Engineer: The target is a polymerase beta nucleotidyltransferase domain-containing protein from Methanomicrobiales. Its site combines an exposed strand with neighbouring helices, and the binder is a 64-residue minibinder.

Target: MRESQHLLNNIQQNENPGRQFLDEETPTADGNTPPGNPHPWDFLDAYGSLFRRSSLILLVLLGRDYTRKFHVRELSRIVHRDVSLVSKNLKDLGAMDLVTREDVGNLAFYQANMENVLLRQMKISFTVLELQPLIRDLQGMTTSVILYGSCARGEDTPASDIDLYIETLDKEPIPEILHMHQNTLARELSPIVNTPDETYRLKTEDAPFFDNIQQGIVLIG

Starting binder: MPYRYTVTETPLRDPDGSTSYQYEMVGEETGLTAYYYKRAETPEERAAARREAQRRADRLAARR

Here is the predicted structure of the unmutated complex.
Amino acid sequence: MRESQHLLNNIQQNENPGRQFLDEETPTADGNTPPGNPHPWDFLDAYGSLFRRSSLILLVLLGRDYTRKFHVRELSRIVHRDVSLVSKNLKDLGAMDLVTREDVGNLAFYQANMENVLLRQMKISFTVLELQPLIRDLQGMTTSVILYGSCARGEDTPASDIDLYIETLDKEPIPEILHMHQNTLARELSPIVNTPDETYRLKTEDAPFFDNIQQGIVLIG
Amino acid sequence: MPYRYTVTETPLRDPDGSTSYQYEMVGEETGLTAYYYKRAETPEERAAARREAQRRADRLAARR
Repeated sequence: MRESQHLLNNIQQNENPGRQFLDEETPTADGNTPPGNPHPWDFLDAYGSLFRRSSLILLVLLGRDYTRKFHVRELSRIVHRDVSLVSKNLKDLGAMDLVTREDVGNLAFYQANMENVLLRQMKISFTVLELQPLIRDLQGMTTSVILYGSCARGEDTPASDIDLYIETLDKEPIPEILHMHQNTLARELSPIVNTPDETYRLKTEDAPFFDNIQQGIVLIG
Repeated sequence: MPYRYTVTETPLRDPDGSTSYQYEMVGEETGLTAYYYKRAETPEERAAARREAQRRADRLAARR
């Protein structure tokens, strides 16, 4: 009577087809469970709630305005979500050390934890995601695009410019592309558009500025 | 003496029909070309945008 079990497609979502994907067996009753080998994804067990849209929205908001402390009801109004959902998301983010909590009387306030390198890296990723439509339109007409400044360090605020260094053989089409994308962004683009020869001149004539740009994040090139 | 930047204002039509201005800031010595875009519907907003473009050009001029 063992044909009542169905082991097809172990409920685990293994995204590596061709690896030891077994049509499995019931675990044996003899207790010979081999010592577990860690999977490359086991670290995610502590971060299961991190990539929910509701959690990411709070991280974008809190991470960008990281000097502010927010009451839970204020956050609920801003993101248009039920207070209990927002409170649960904030508790989970606090358990990951991405936000800090301060109690003032009966009120709980939350703030981004800028001491956590993970938060700063996520802030950079949010900026890169925000820029994807612009990056796509610049692809194939630029030799290099570098994100630099506070956005490239994960230190950006709502008032920060988005600093871009754009290298191109042909400057003519670039300003219209920048204009169109500026209209969809909440923050101001601060683009510099130079040819490779002008980049070489910058390197020789303003090495500190050139070096600052070169420590940024290459988006194209 | 500061480097010289030429600031050029160009009116633009936004996709929704609004008016914006492009400010191109070109370093006469370096060729460095920077941009600043600002939606401005009134003469007061346009004047503020021009002042901001000039402040950005002045910051670029002082970078050396």

Analyst: Every structure and binding outcome here is a computer prediction, not a measurement. The binder's third strand pairs with the target's backbone at Pro191 and Val193, while its first strand lies against the helix carrying His179. Residues numbered up to 64 in this discussion are the binder's, and higher ones are the target's.

Engineer: Could aspartate 14 to asparagine, with arginine 63 to phenylalanine, give a tighter predicted hold? Asp14 hydrogen-bonds to His179 and Asn183, and Arg63 rests against Phe209.

Analyst: No, the predicted hold is far looser. The variant has no reliable placement on the target, so contacts cannot show which change is responsible.

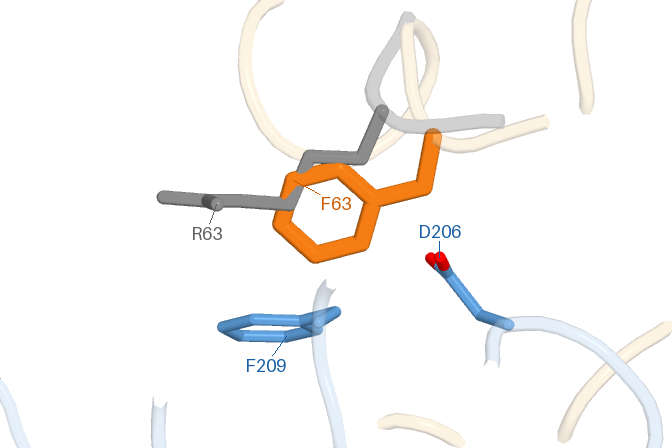
Arginine 63 to phenylalanine, overlaid on the earlier design's pose, with the old side chain gray, the new one orange, and target Asp206 and Phe209 blue. Dashes in these pictures mark polar contacts in a single prediction; some don't hold up in repeat predictions, and the text doesn't count them.

Engineer: Is leucine 12 to glutamate, with glutamate 29 to aspartate, expected to make a weaker binder? Leu12 leans on His179, and Glu29 has a backbone hydrogen bond to Arg201.

Analyst: Yes, a far weaker one is predicted, with no dependable bound structure. A charge may suit position 12 poorly, though the shorter loop side chain could also matter.

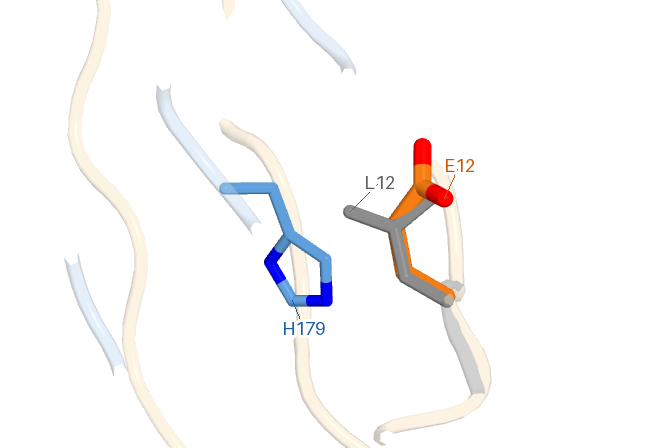
Leucine 12 to glutamate, beside target His179.

Engineer: Is threonine 33 to glutamine, with tyrosine 36 to histidine, expected to gain or lose affinity? On the pairing strand, Thr33 hydrogen-bonds to Lys171 and, through its backbone, to Val193 and Asn194. Tyr36 only grazes Glu188.

Analyst: It is predicted to lose a great deal, and its placement is uncertain. Threonine favors strands, so a longer, more flexible glutamine may unsettle the pairing.

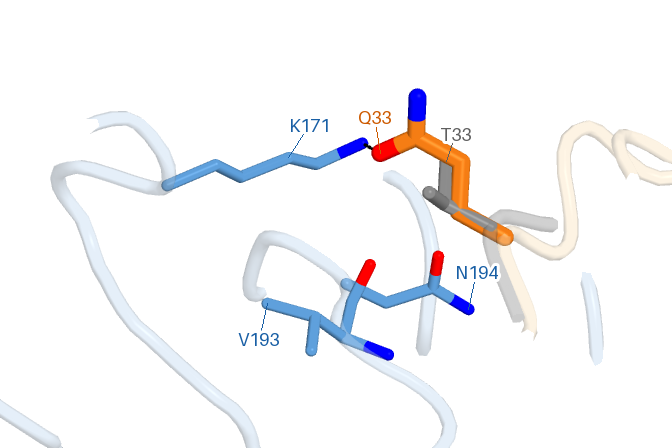
Threonine 33 to glutamine, with target Lys171, Val193 and Asn194.

Engineer: After threonine 33 to leucine and lysine 38 to glutamine, is the variant predicted to bind more or less avidly? Thr33 has those same bonds, and Lys38 forms a salt bridge with Glu188.

Analyst: Much less avidly, the prediction suggests, and no convincing complex emerges. A hydroxyl and a positive charge disappear together, and either loss could matter.

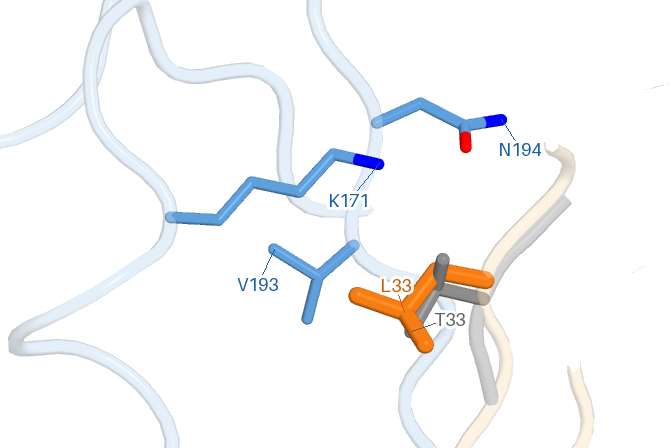
Threonine 33 to leucine, with target Lys171, Val193 and Asn194.

Engineer: Is glutamine 22 to methionine, with threonine 33 to isoleucine, harmful or helpful? Gln22, on the second strand, brushes Pro175, while Thr33 bonds to Lys171 and the target strand.

Analyst: Very harmful, as modelled, leaving no trustworthy pose. Isoleucine keeps threonine's branching but lacks its hydroxyl, hinting that shape alone is insufficient, although Met22 may contribute.

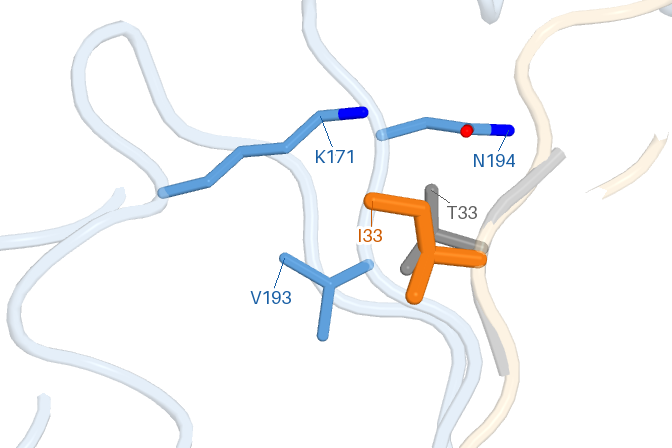
Threonine 33 to isoleucine, with target Lys171, Val193 and Asn194.

Engineer: Could tyrosine 35 to glutamate, with arginine 64 to tyrosine, tighten the modelled hold? Tyr35 nestles against Pro175, Pro191 and Val193 and pairs with Pro191's backbone. The terminal Arg64 skims Glu205 and Asp206.

Analyst: No, a far looser hold is expected, without a settled binding position. Putting a carboxylate where a ring covers a nonpolar patch is a plausible cause, though it is not isolated.

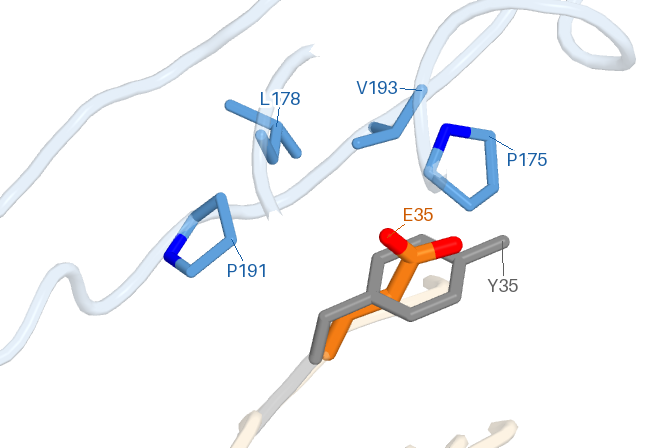
Tyrosine 35 to glutamate, among target Pro175, Leu178, Pro191 and Val193.

Engineer: I wonder whether leucine 12 to valine, with leucine 32 to isoleucine, weakens computed binding. Leu12 contacts His179, and Leu32 contacts Ile192.

Analyst: The variant is predicted to be stronger, in fact, and becomes the working design. Val12 keeps His179, while Ile32 reaches Leu202 and Phe209 as well as Ile192. Hydrogen bonds involving backbone appear from Tyr3 to Glu205, Glu28 to Arg201 and Gly31 to Asn194, though Arg56 loses its bridge to Glu188. Both new residues branch near the backbone, which may steady their strands.

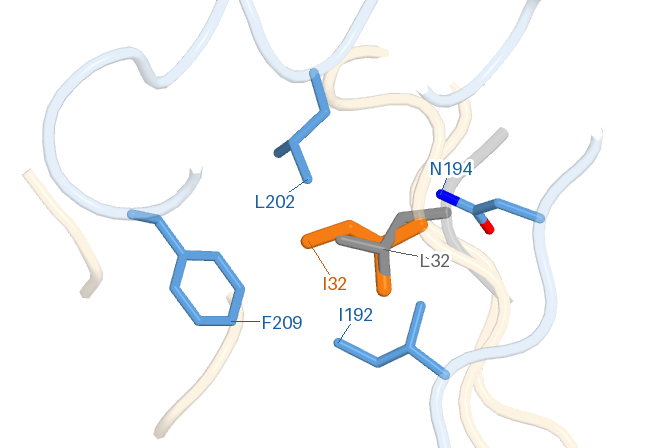
Leucine 32 to isoleucine, with target Ile192, Asn194, Leu202 and Phe209.

Engineer: Assess glutamate 29 to arginine, with arginine 56 to isoleucine, for a gain or loss of modelled affinity. Glu29's backbone bonds to Arg201, and Arg56, on the binder's helix, forms a salt bridge with Asp161.

Analyst: A large loss is predicted, and the binder cannot be placed reliably. Isoleucine cannot form that bridge, which may be part of the reason.

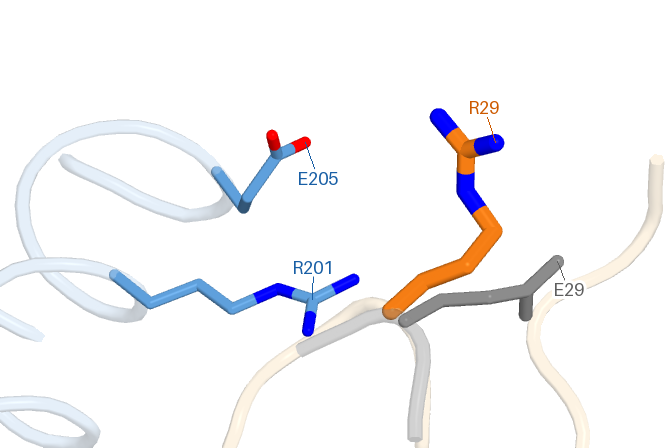
Glutamate 29 to arginine, near target Arg201 and Glu205.

Engineer: After threonine 30 to tyrosine and threonine 33 to tyrosine, is computed binding more or less avid? Thr30, in a loop, lightly touches Glu198, Arg201, Leu202 and Glu205. Thr33 still bonds to Lys171, Val193 and Asn194.

Analyst: Less avid, by prediction. Tyr30 lies against Glu205 and Asp206. Tyr33 keeps the backbone bonds and contacts Lys171 and Glu198, but the hydrogen bond to Lys171 goes, as do those from Tyr3 and Glu28. Added bulk seems a poor exchange for these polar links.

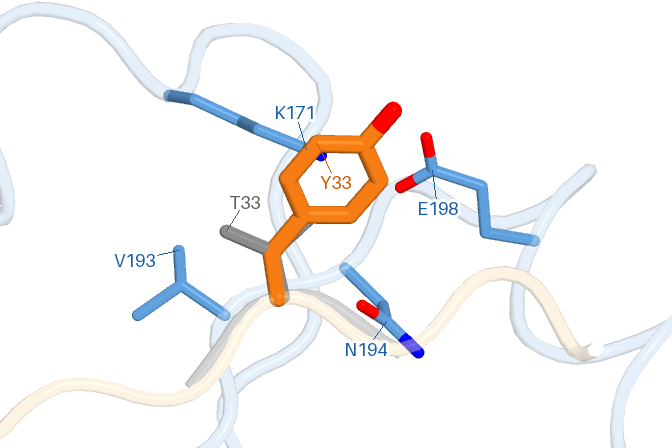
Threonine 33 to tyrosine, with target Lys171, Val193, Asn194 and Glu198.

Engineer: Is tyrosine 36 to asparagine, with arginine 63 to methionine, harmful or helpful? Tyr36 scarcely reaches Glu188, and Arg63 sits on Phe209.

Analyst: Very harmful to computed binding. Asn36 hydrogen-bonds to Glu188 and Met63 keeps Phe209, but Arg56 trades its Asp161 bridge for bonds to Ser190, and Tyr3 releases Glu205. Those indirect losses may outweigh the local gain.

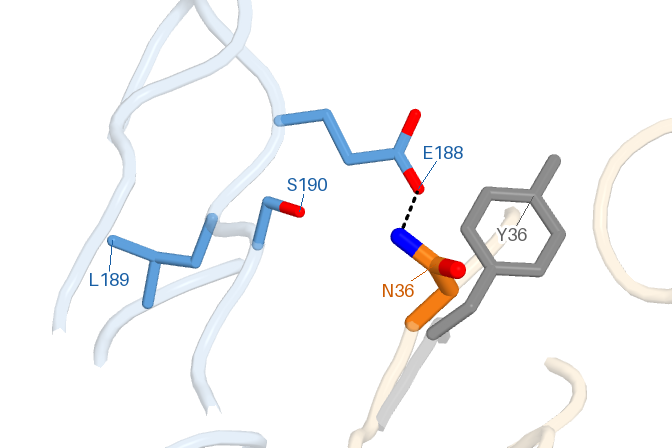
Tyrosine 36 to asparagine, beside target Glu188, Leu189 and Ser190.

Engineer: Could glutamate 29 to arginine, with glycine 31 to leucine, give a tighter predicted hold? The old residues bond through their backbones to Arg201 and Asn194, respectively.

Analyst: No, the modelled hold is looser. Leu31 keeps its bond and presses against Glu198 and Arg201, while Arg29 only grazes Glu205. Positions 28 and 29 lose their Arg201 bonds, and Tyr3 its Glu205 bond, perhaps because replacing glycine reshapes the adjoining loop.

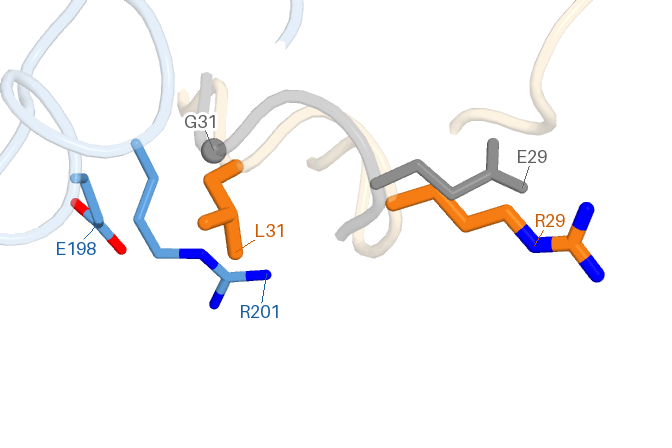
Glycine 31 to leucine and glutamate 29 to arginine, with target Glu198 and Arg201.

Engineer: Can you tell me if aspartate 14 to glutamate, with serine 20 to aspartate, is expected to make a weaker binder? Asp14 currently hydrogen-bonds to His179, which Ser20 just brushes.

Analyst: Yes, far weaker in the prediction. Both new residues bond to His179, and Glu14 also to Asn183, yet binder Pro15 loses contact with Met180 and Asn183. The extra bonds may come at the expense of the loop's fit.

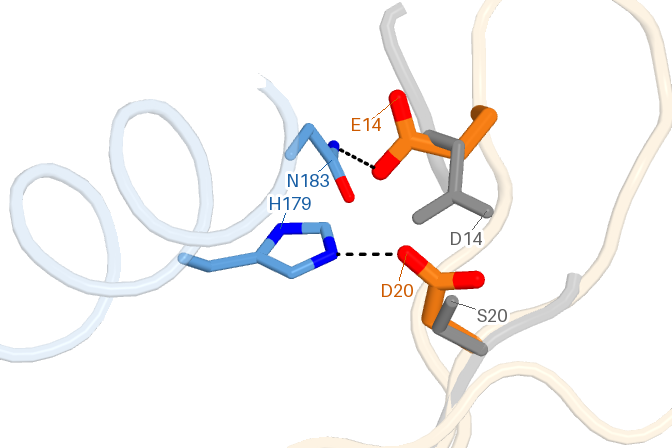
Aspartate 14 to glutamate and serine 20 to aspartate, with target His179 and Asn183.

Engineer: Is glutamate 29 to arginine, with isoleucine 32 to asparagine, expected to gain or lose affinity? Glu29 has its backbone bond to Arg201, and Ile32 touches Ile192, Leu202 and Phe209.

Analyst: A gain is predicted, and both changes enter the working design. Arg29 forms a salt bridge with Glu205, Asn32 hydrogen-bonds to Asn194, and Thr30 settles against Glu205. These links may more than repay the lost nonpolar contacts and the backbone bonds lost at 28, 29 and 31. Arg29 also appears in losing variants, so any benefit seems to depend on its partners.

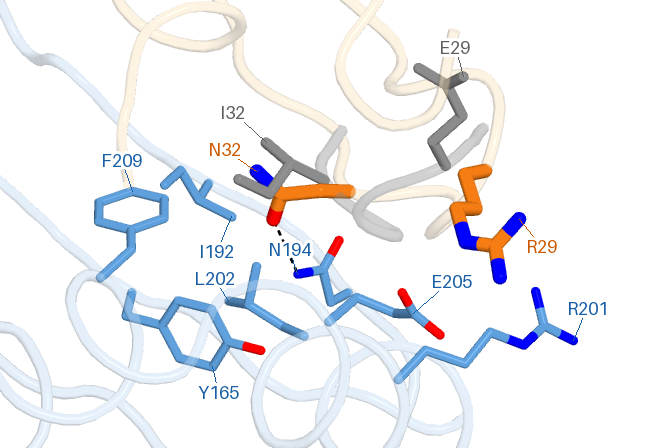
Isoleucine 32 to asparagine and glutamate 29 to arginine, with target residues including Ile192, Asn194, Arg201 and Glu205.

Engineer: After tyrosine 37 to phenylalanine and arginine 46 to glutamine, is the variant predicted to bind more or less avidly? Tyr37 bonds to Pro175's backbone and rests on Leu178 and His179. Arg46, in the helix, has no lasting target contact.

Analyst: More avidly, as computed, so both are carried forward. Phe37 fits against Pro175, Leu178 and His179, while Gln46 still makes no consistent contact. Thr30 gains a backbone bond to Arg201, and Thr33 tucks against Lys171. This largely nonpolar patch may prefer a ring without a hydroxyl, though an indirect effect of Gln46 remains possible.

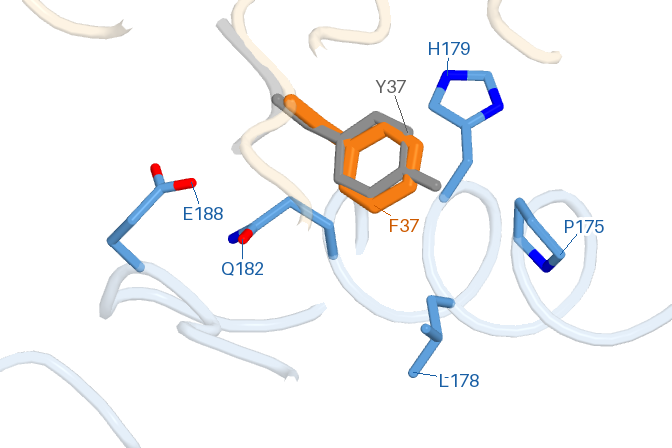
Tyrosine 37 to phenylalanine, with target Pro175, Leu178, His179, Gln182 and Glu188.

Engineer: Is proline 15 to phenylalanine, with threonine 30 to leucine, harmful or helpful? Pro15 touches Met180, while Thr30 bonds to Arg201 and contacts Glu205.

Analyst: Harmful, the prediction suggests. Phe15 finds no stable contact, and Leu30 keeps Glu205 but loses Arg201. Tyr3 and Arg29 also lose their links to Glu205. Both loops may fit better with their smaller residues.

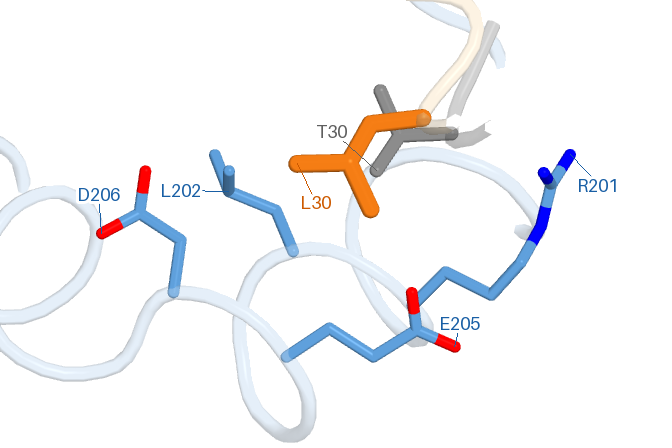
Threonine 30 to leucine, near target Arg201, Leu202, Glu205 and Asp206.

Engineer: Could aspartate 14 to asparagine, with asparagine 32 to proline, tighten the modelled hold? Asp14 bonds to His179 and Asn183, and Asn32 to Asn194.

Analyst: No, a much looser hold is predicted. Asn14 keeps those partners, but Pro32 exchanges the Asn194 bond for contact with Ile192. Nearby, Arg29's salt bridge and Thr30's backbone bond vanish, suggesting that proline distorts the entry to the pairing strand. Asn14 could still share the blame.

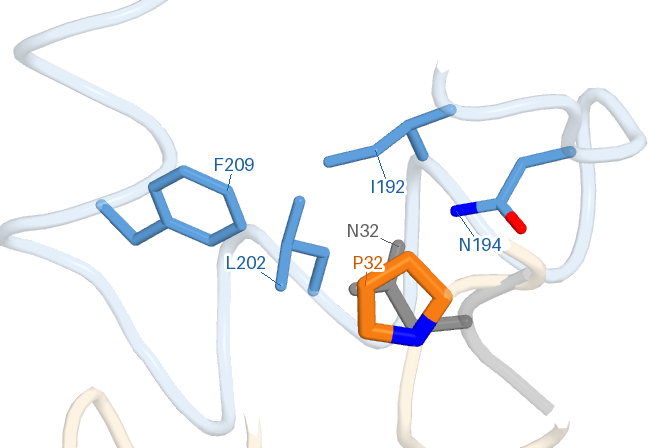
Asparagine 32 to proline, with target Ile192, Asn194, Leu202 and Phe209.

Engineer: Is aspartate 14 to tyrosine, with arginine 56 to phenylalanine, predicted to make a weaker binder? Asp14 has those same bonds, and Arg56 bridges to Asp161.

Analyst: Yes, it is expected to be far weaker. Tyr14 bonds to His179's backbone and spreads over His179, Met180 and Asn183, and Arg39 gains a bond to Asn183. Phe56, however, merely skims Ser190, so the missing salt bridge is one plausible cause.

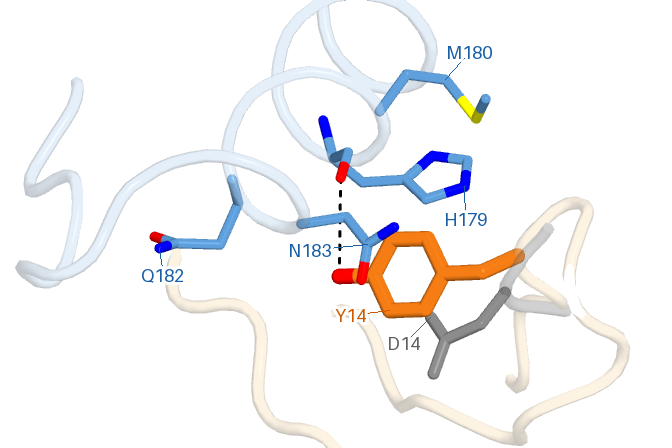
Aspartate 14 to tyrosine, with target His179, Met180, Gln182 and Asn183.

Engineer: Which design comes out best overall?

Analyst: The one carrying Val12, Arg29, Asn32, Phe37 and Gln46. It is predicted to bind far better than the start, with a confidently modelled interface.

Final binder: MPYRYTVTETPVRDPDGSTSYQYEMVGERTGNTAYYFKRAETPEEQAAARREAQRRADRLAARR

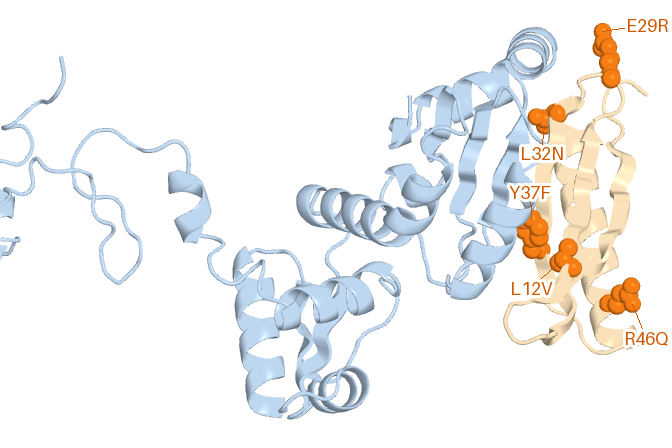
The whole final complex, with the target pale blue, the binder pale orange, and side chains that differ from the start as orange spheres.

Engineer: What does this target want from a binder?

Analyst: The predictions favor a strand paired with target Pro191 and Val193, with small polar residues at one end and aromatic rings further along. That means Asn32 for Asn194, Thr33 for Lys171, and Tyr35 and Phe37 over the nonpolar surface around Pro175. Against the His179 helix they favor compact Val12, hydrogen-bonding Asp14 and Pro15. Arginines at 29 and 56 meet the acidic Glu205 and Asp161, while Leu60 and Arg63 cover Phe209.

They disfavor variants that replace Thr33, Asp14, Arg56 or Arg63, put glutamate at 12 or 35, add bulk at 15, 30 or 31, or place proline at 32. Because the changes come in pairs, each single-position preference is an inference. Several losing variants make new contacts while shedding established ones, so a change is best judged across the whole predicted interface.